Scientist: What is the target, and where does the binder sit?

Colleague: It is the nucleoid-associated protein FW774_01760, possibly just one domain of it. A 78-residue minibinder lies against helical stretches near both ends of its sequence. All the structures and binding effects we discuss are predicted rather than measured.

Scientist: Here is the target sequence: MFDKLFEAQQKAEEIKKRLDTISVSGEAEGGRIRVSATANKHIESISIDTELIRVENKEELEELIAVAVNKALEQAEKISQAEMQAATRDMLGGFGNMFGQ

And here is the starting binder, our current lead: SKLARILIFLEFLVIILKEILKQGINPSEEALDVFEITAKSNFEIVKGMGDSPEVRESLESVRKIDELIEELREIRAQ

Co-folded model of the target and the binder:
């Protein structure tokens, strides 16, 4: 039983490292606002088309940046869940009913 | 960071328990006790790290683990 928990801890460390290396993106305004993040939900960059950078656009830019950020975070969550689910199925499928009798 | 490692590990445990439940695997009481002790140990560590969104997210994962363990224990008792 403890060997399987050590395996789960080791697998979680591997997943964390892999998610840190995966980039996801979110867009708004047809790609003129783009946010890049890691699959661990750390924002790497925000890119805004210079033609959108005007005082009269302030409130709209703030809303569009939030849209792009949330889309990037949604993609990060999907990848994280998929990675963890794949690792879980490998552990349970490869070992059968290793956590029970 | 230590908090980030705990957060990922607890989320992974939640997913493992959900899959155990979905596949109809029936863990022994001893296995459920190990899951419970592991979650409580991490809860005490995280609880001592102050108040932040990451701490709250970790505590929510612990709460989900407790709920899943309780559900598995109810199934086992049938």
């Amino acid at each position: 039983m403890f060997d399987k928990l050590f395996e789960a801890q080791q697998k979680a460390e591997e997943i964390k490292k892999r998610l840190d290396t995966i980039s996801v993106s979110g867009e708004a305004e047809g790609g003129r606002i783009r946010v890049s993040a890691t699959a661990n939900k750390h924002i790497e960059s925000i890119s805004i088309d210079t033609e959108l950078i005007r005082v009269e656009n302030k409130e709209e830019l703030e809303e569009l940046i939030a849209v792009a950020v949330n889309k990037a975070l949604e993609q990060a969550e999907k990848i994280s869940q998929a990675e963890m689910q794949a690792a879980t199925r490998d552990m349970l499928g490869g070992f059968g009913n290793m956590f029970g009798q | 960071s230590k908090l980030a490692r705990i957060l990922i590990f607890l989320e992974f445990l939640v997913i493992i328990l959900k899959e155990i439940l979905k596949q109809g695997i029936n863990p022994s009481e001893e296995a459920l006790d190990v899951f419970e002790i592991t979650a409580k140990s991490n809860f005490e560590i995280v609880k001592g790290m102050g108040d932040s969104p990451e701490v709250r997210e970790s505590l929510e994962s612990v709460r989900k683990i407790d709920e899943l363990i309780e559900e598995l224990r109810e199934i086992r008792a049938q």

What does I8R/I20T, in the binder's first helix, do?

Colleague: It ranks far worse. In the lead, binder I8 rests against target K16, and binder I20 against target L92 and F99. Both swaps make nonpolar contacts polar, but the mutant has no reliable pose, and neither can be blamed alone.

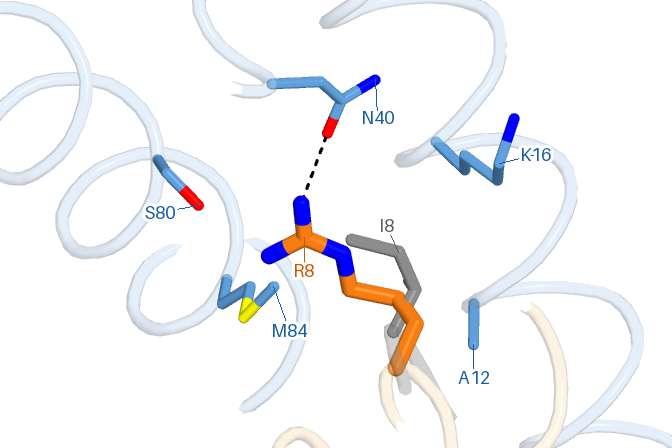
Binder I8R, with the old side chain gray, the new one orange, and target A12, K16, N40, S80 and M84 blue. Dashes in these pictures mark polar contacts in a single prediction; the description keeps to bonds found in a majority of the models.

Scientist: And F35K, in the second helix?

Colleague: The modelled interaction gets much weaker, with no dependable placement. Binder F35 lies against target F99, and a charged lysine is probably a poor substitute in that aromatic pairing.

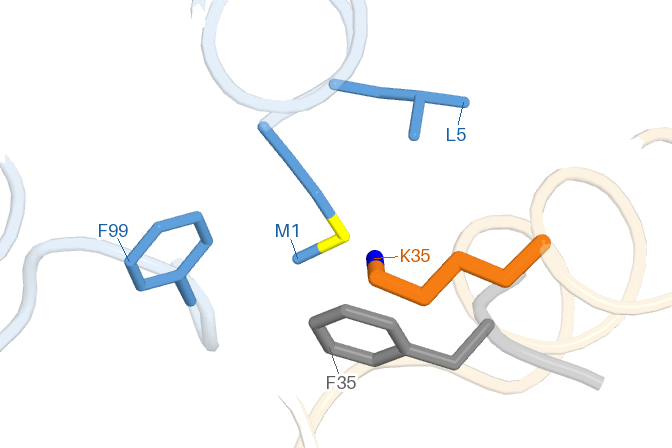
Binder F35K with target M1, L5 and F99.

Scientist: What about N26D, in the loop?

Colleague: The predicted effect is about neutral, so the lead stays. Asparagine grazes target G100 and Q101, while aspartate brushes only Q101. Such a marginal contact apparently tolerates a charge.

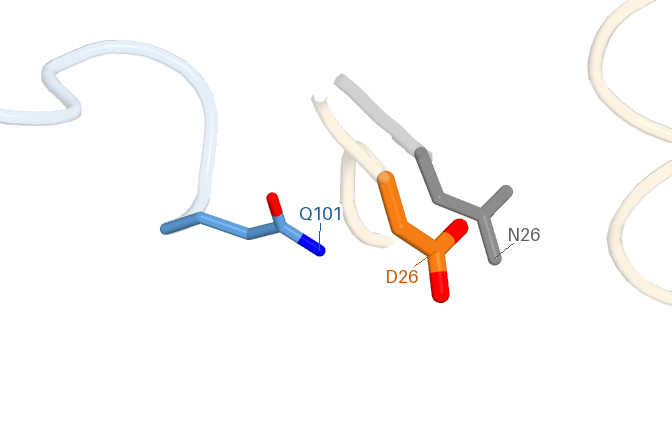
Binder N26D with target Q101.

Scientist: How does N42A, in the second helix, fare?

Colleague: It is computed to be strongly unfavorable. Binder N42 has no consistent target contact, yet the mutant cannot be placed reliably. The contacts don't explain this result.

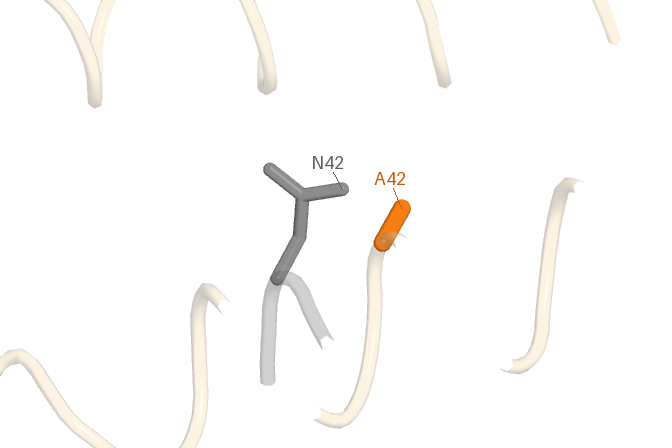
Binder N42A, with no target residue close enough to draw.

Scientist: What happens with F9D, in the first helix?

Colleague: That is a far poorer predicted binder, with an uncertain pose. Binder F9 covers target Q9 and A12. Aspartate offers less surface and is costly to shield from water, which may account for the loss.

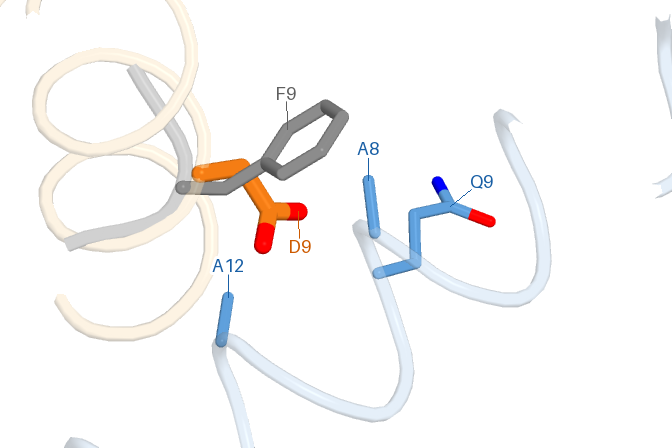
Binder F9D, overlaid on the earlier pose, with target A8, Q9 and A12.

Scientist: And E11A/F35P, one swap in each helix?

Colleague: The predicted effect is strongly negative, and no trustworthy pose emerges. In the lead, binder E11 meets target M84, and binder F35 meets target F99. Alanine has less reach, while proline removes the aromatic ring and may distort the helix. Either could contribute.

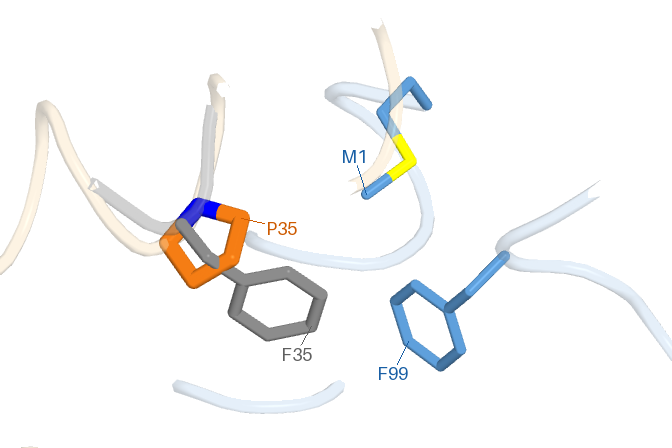
Binder F35P, overlaid on the earlier pose, with target M1 and F99.

Scientist: What does I15V do in the binder's first helix?

Colleague: It ranks far better and becomes the current lead. Valine touches target M84 and Q85, just as isoleucine does, so the contacts don't explain the gain. Perhaps losing one carbon lets the helices settle together more comfortably while keeping the spot nonpolar.

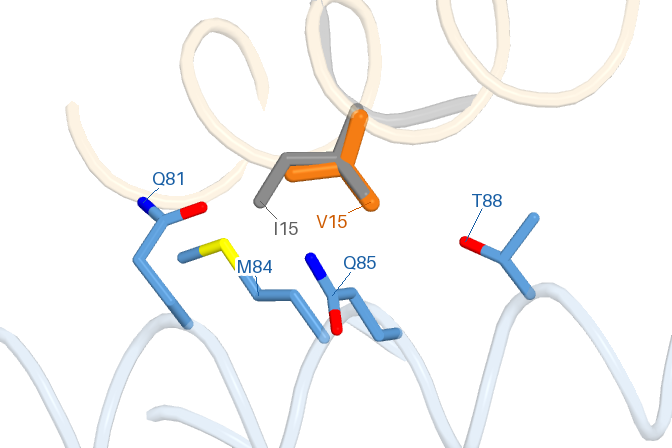
Binder I15V with target Q81, M84, Q85 and T88.

Scientist: With that valine kept, what about Q23E?

Colleague: It ranks about the same and isn't carried forward. Neither side chain, late in the first helix, holds a target contact. Binder K22 comes near the similarly charged target R89, with no evident net cost.

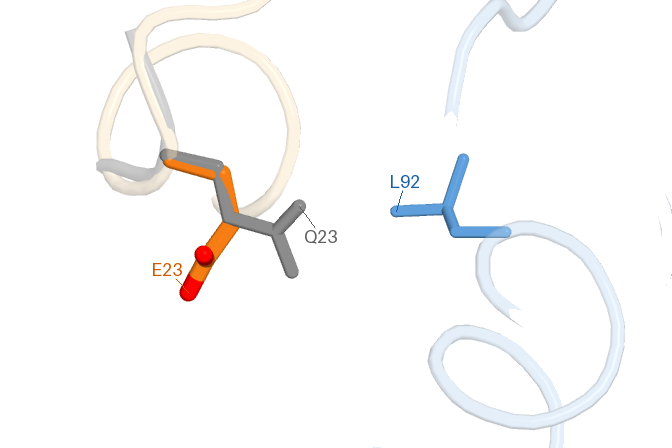
Binder Q23E with target L92.

Scientist: How about F12Q, midway along the first helix?

Colleague: The modelled interaction becomes far weaker. Binder F12 nestles between target A8, K11, A12 and I15 on one helical stretch and M84, A87, T88 and M91 on the other. Polar glutamine probably suits this largely nonpolar pocket badly, and the mutant's placement is unresolved.

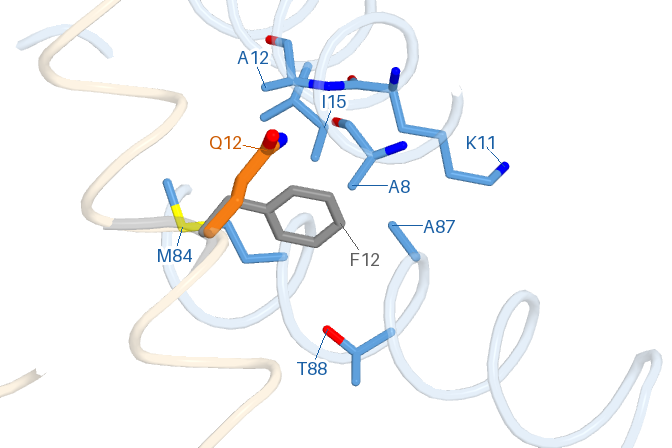
Binder F12Q, overlaid on the earlier pose, with target A8, K11, A12, I15, M84, A87 and T88.

Scientist: And I8S/P27D, in the first helix and the loop?

Colleague: This mutant ranks much worse and lacks a convincing pose. In the current lead, binder I8 touches target A12, K16 and M84, which a small serine would struggle to cover. Binder P27 makes no lasting contact but might shape the loop. The two effects can't be separated.

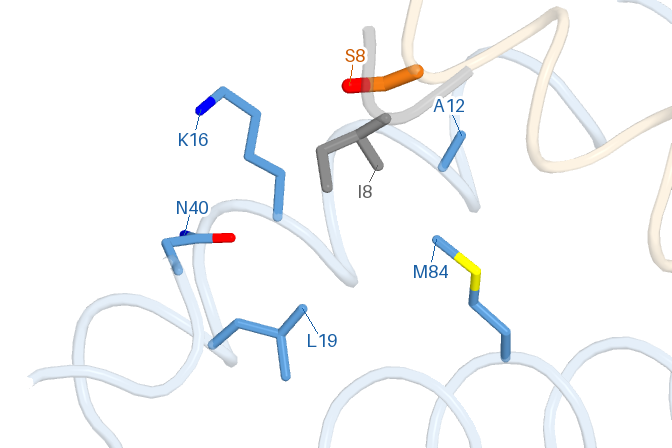
Binder I8S with target A12, K16, L19, N40 and M84.

Scientist: What comes of S28Y, in the loop?

Colleague: It is computed to be very unfavorable. Serine has no regular partner, whereas tyrosine reaches target Q81 and Q85. The binder shifts, however: its R5 loses both packing and a salt bridge with target E13, and its F12 loses target M84. The new contacts seem to come at the expense of the existing fit.

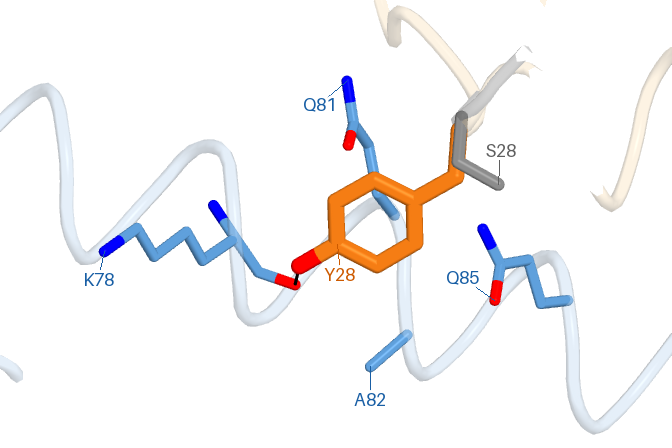
Binder S28Y, with the old binder overlaid on the new pose, beside target K78, Q81, A82 and Q85.

Scientist: What about R5E/E11V, both in the first helix?

Colleague: The predicted effect is large and negative, leaving the pose in doubt. Binder R5 lies against target E13 and K16 and forms a salt bridge with E13, which glutamate might repel. Valine also replaces binder E11 beside target M84, so charge reversal is only one possible cause.

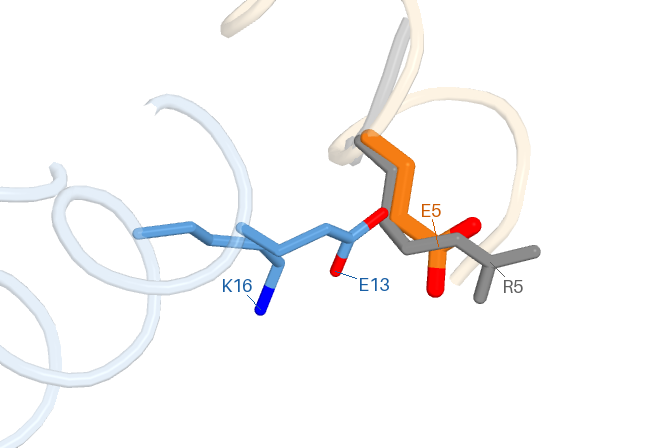
Binder R5E, overlaid on the earlier pose, with target E13 and K16.

Scientist: How does F12L compare with the lead?

Colleague: It is a poorer predicted binder. Leucine keeps target A8, A12, M84 and M91 but loses K11, I15, A87 and T88. Binder I8, V15 and I25 pick up target I15, T88 and F99, respectively, but that apparently doesn't make up for a less filled pocket.

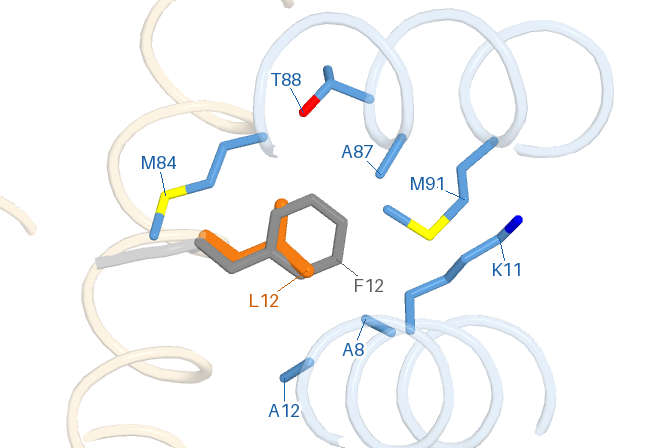
Binder F12L with target A8, K11, A12, M84, A87, T88 and M91.

Scientist: And F12I?

Colleague: That ranks far worse than the lead, with no credible pose in place of the ring's pocket contacts. Isoleucine is as large as leucine but branches next to the backbone. Together with glutamine and leucine, it suggests that this pocket needs size and shape as well as nonpolar character.

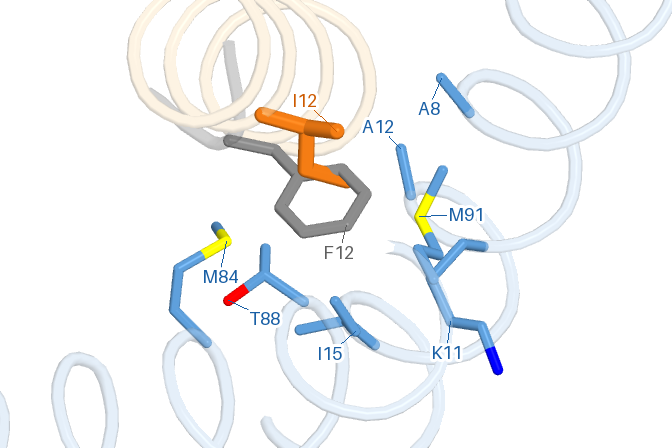
Binder F12I with target A8, K11, A12, I15, M84, T88 and M91.

Scientist: What does I8F do?

Colleague: The modelled interaction gets stronger, and this becomes the current lead, with V15 retained. Phenylalanine keeps target A12, K16 and M84 and adds I15 and L19, plausibly covering nonpolar surface that isoleucine cannot reach. Elsewhere, binder E11 gains a hydrogen bond to target Q81 but nears the negative E77. Binder E19 gains packing against target R89, while binder F9 loses target A12.

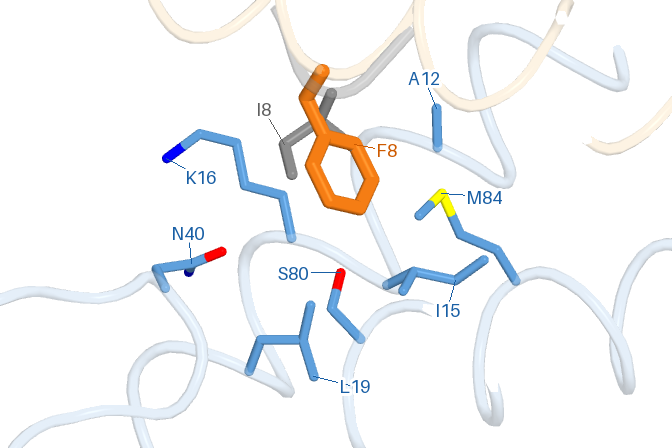
Binder I8F with target A12, I15, K16, L19, N40, S80 and M84.

Scientist: And R5S/V34A, one swap in each helix?

Colleague: The pair is computed to be favorable, and both are kept. Binder S5 makes a hydrogen bond to target E13, replacing arginine's packing and salt bridge. Binder A34 keeps target M1 and F2 but gives up L5. Binder T38 also loses target L5, and binder F9 regains target A12. The salt bridge appears dispensable here, though the contacts don't clearly explain the gain and neither swap can take sole credit.

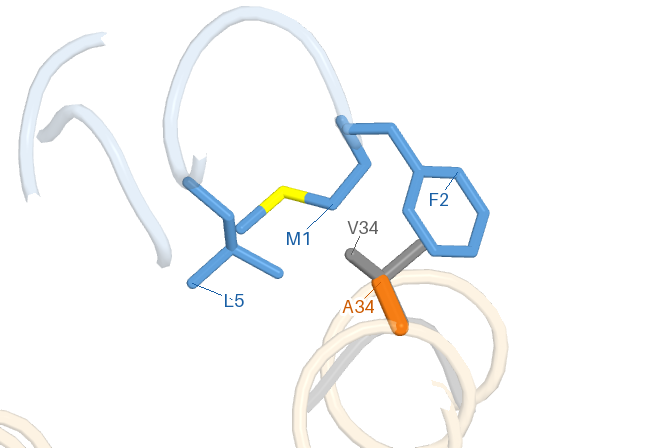
Binder V34A with target M1, F2 and L5.

Scientist: Which design ranks best overall?

Colleague: The one carrying R5S/I8F/I15V/V34A, a far better predicted binder than the start, with a confidently modelled interface. Its sequence is: SKLASILFFLEFLVVILKEILKQGINPSEEALDAFEITAKSNFEIVKGMGDSPEVRESLESVRKIDELIEELREIRAQ

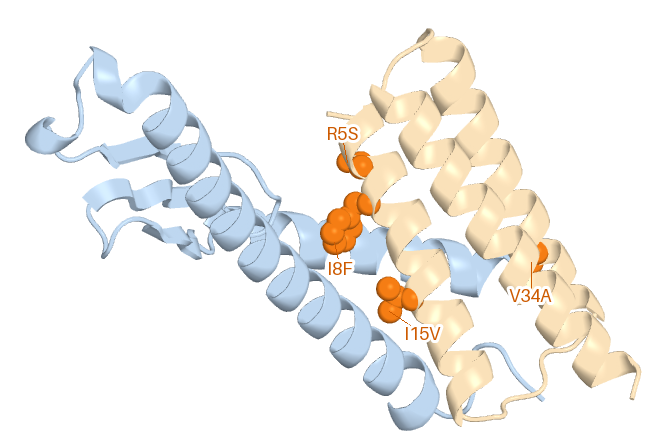
The whole final complex, with the target pale blue, the binder pale orange, and side chains that differ from the start as orange spheres.

Scientist: So what does this target want from a binder?

Colleague: The predictions favor a first helix with phenylalanines at binder positions 8 and 12, spanning the target's helices around A12, I15 and M84, and a compact valine at position 15. They also favor keeping binder F9 against target Q9 and A12, and binder F35 against target F99. Small side chains at binder positions 5 and 34 do well together. Polar contacts border this core, pairing binder S5, E11 and E19 with target E13, Q81 and R89, though no mutant isolates their value.

The predictions argue against aspartate at binder position 9, lysine at 35, smaller or polar side chains at 12, and a bulky tyrosine at loop position 28. They also favor retaining binder N42, even though it has no consistent contact with the target.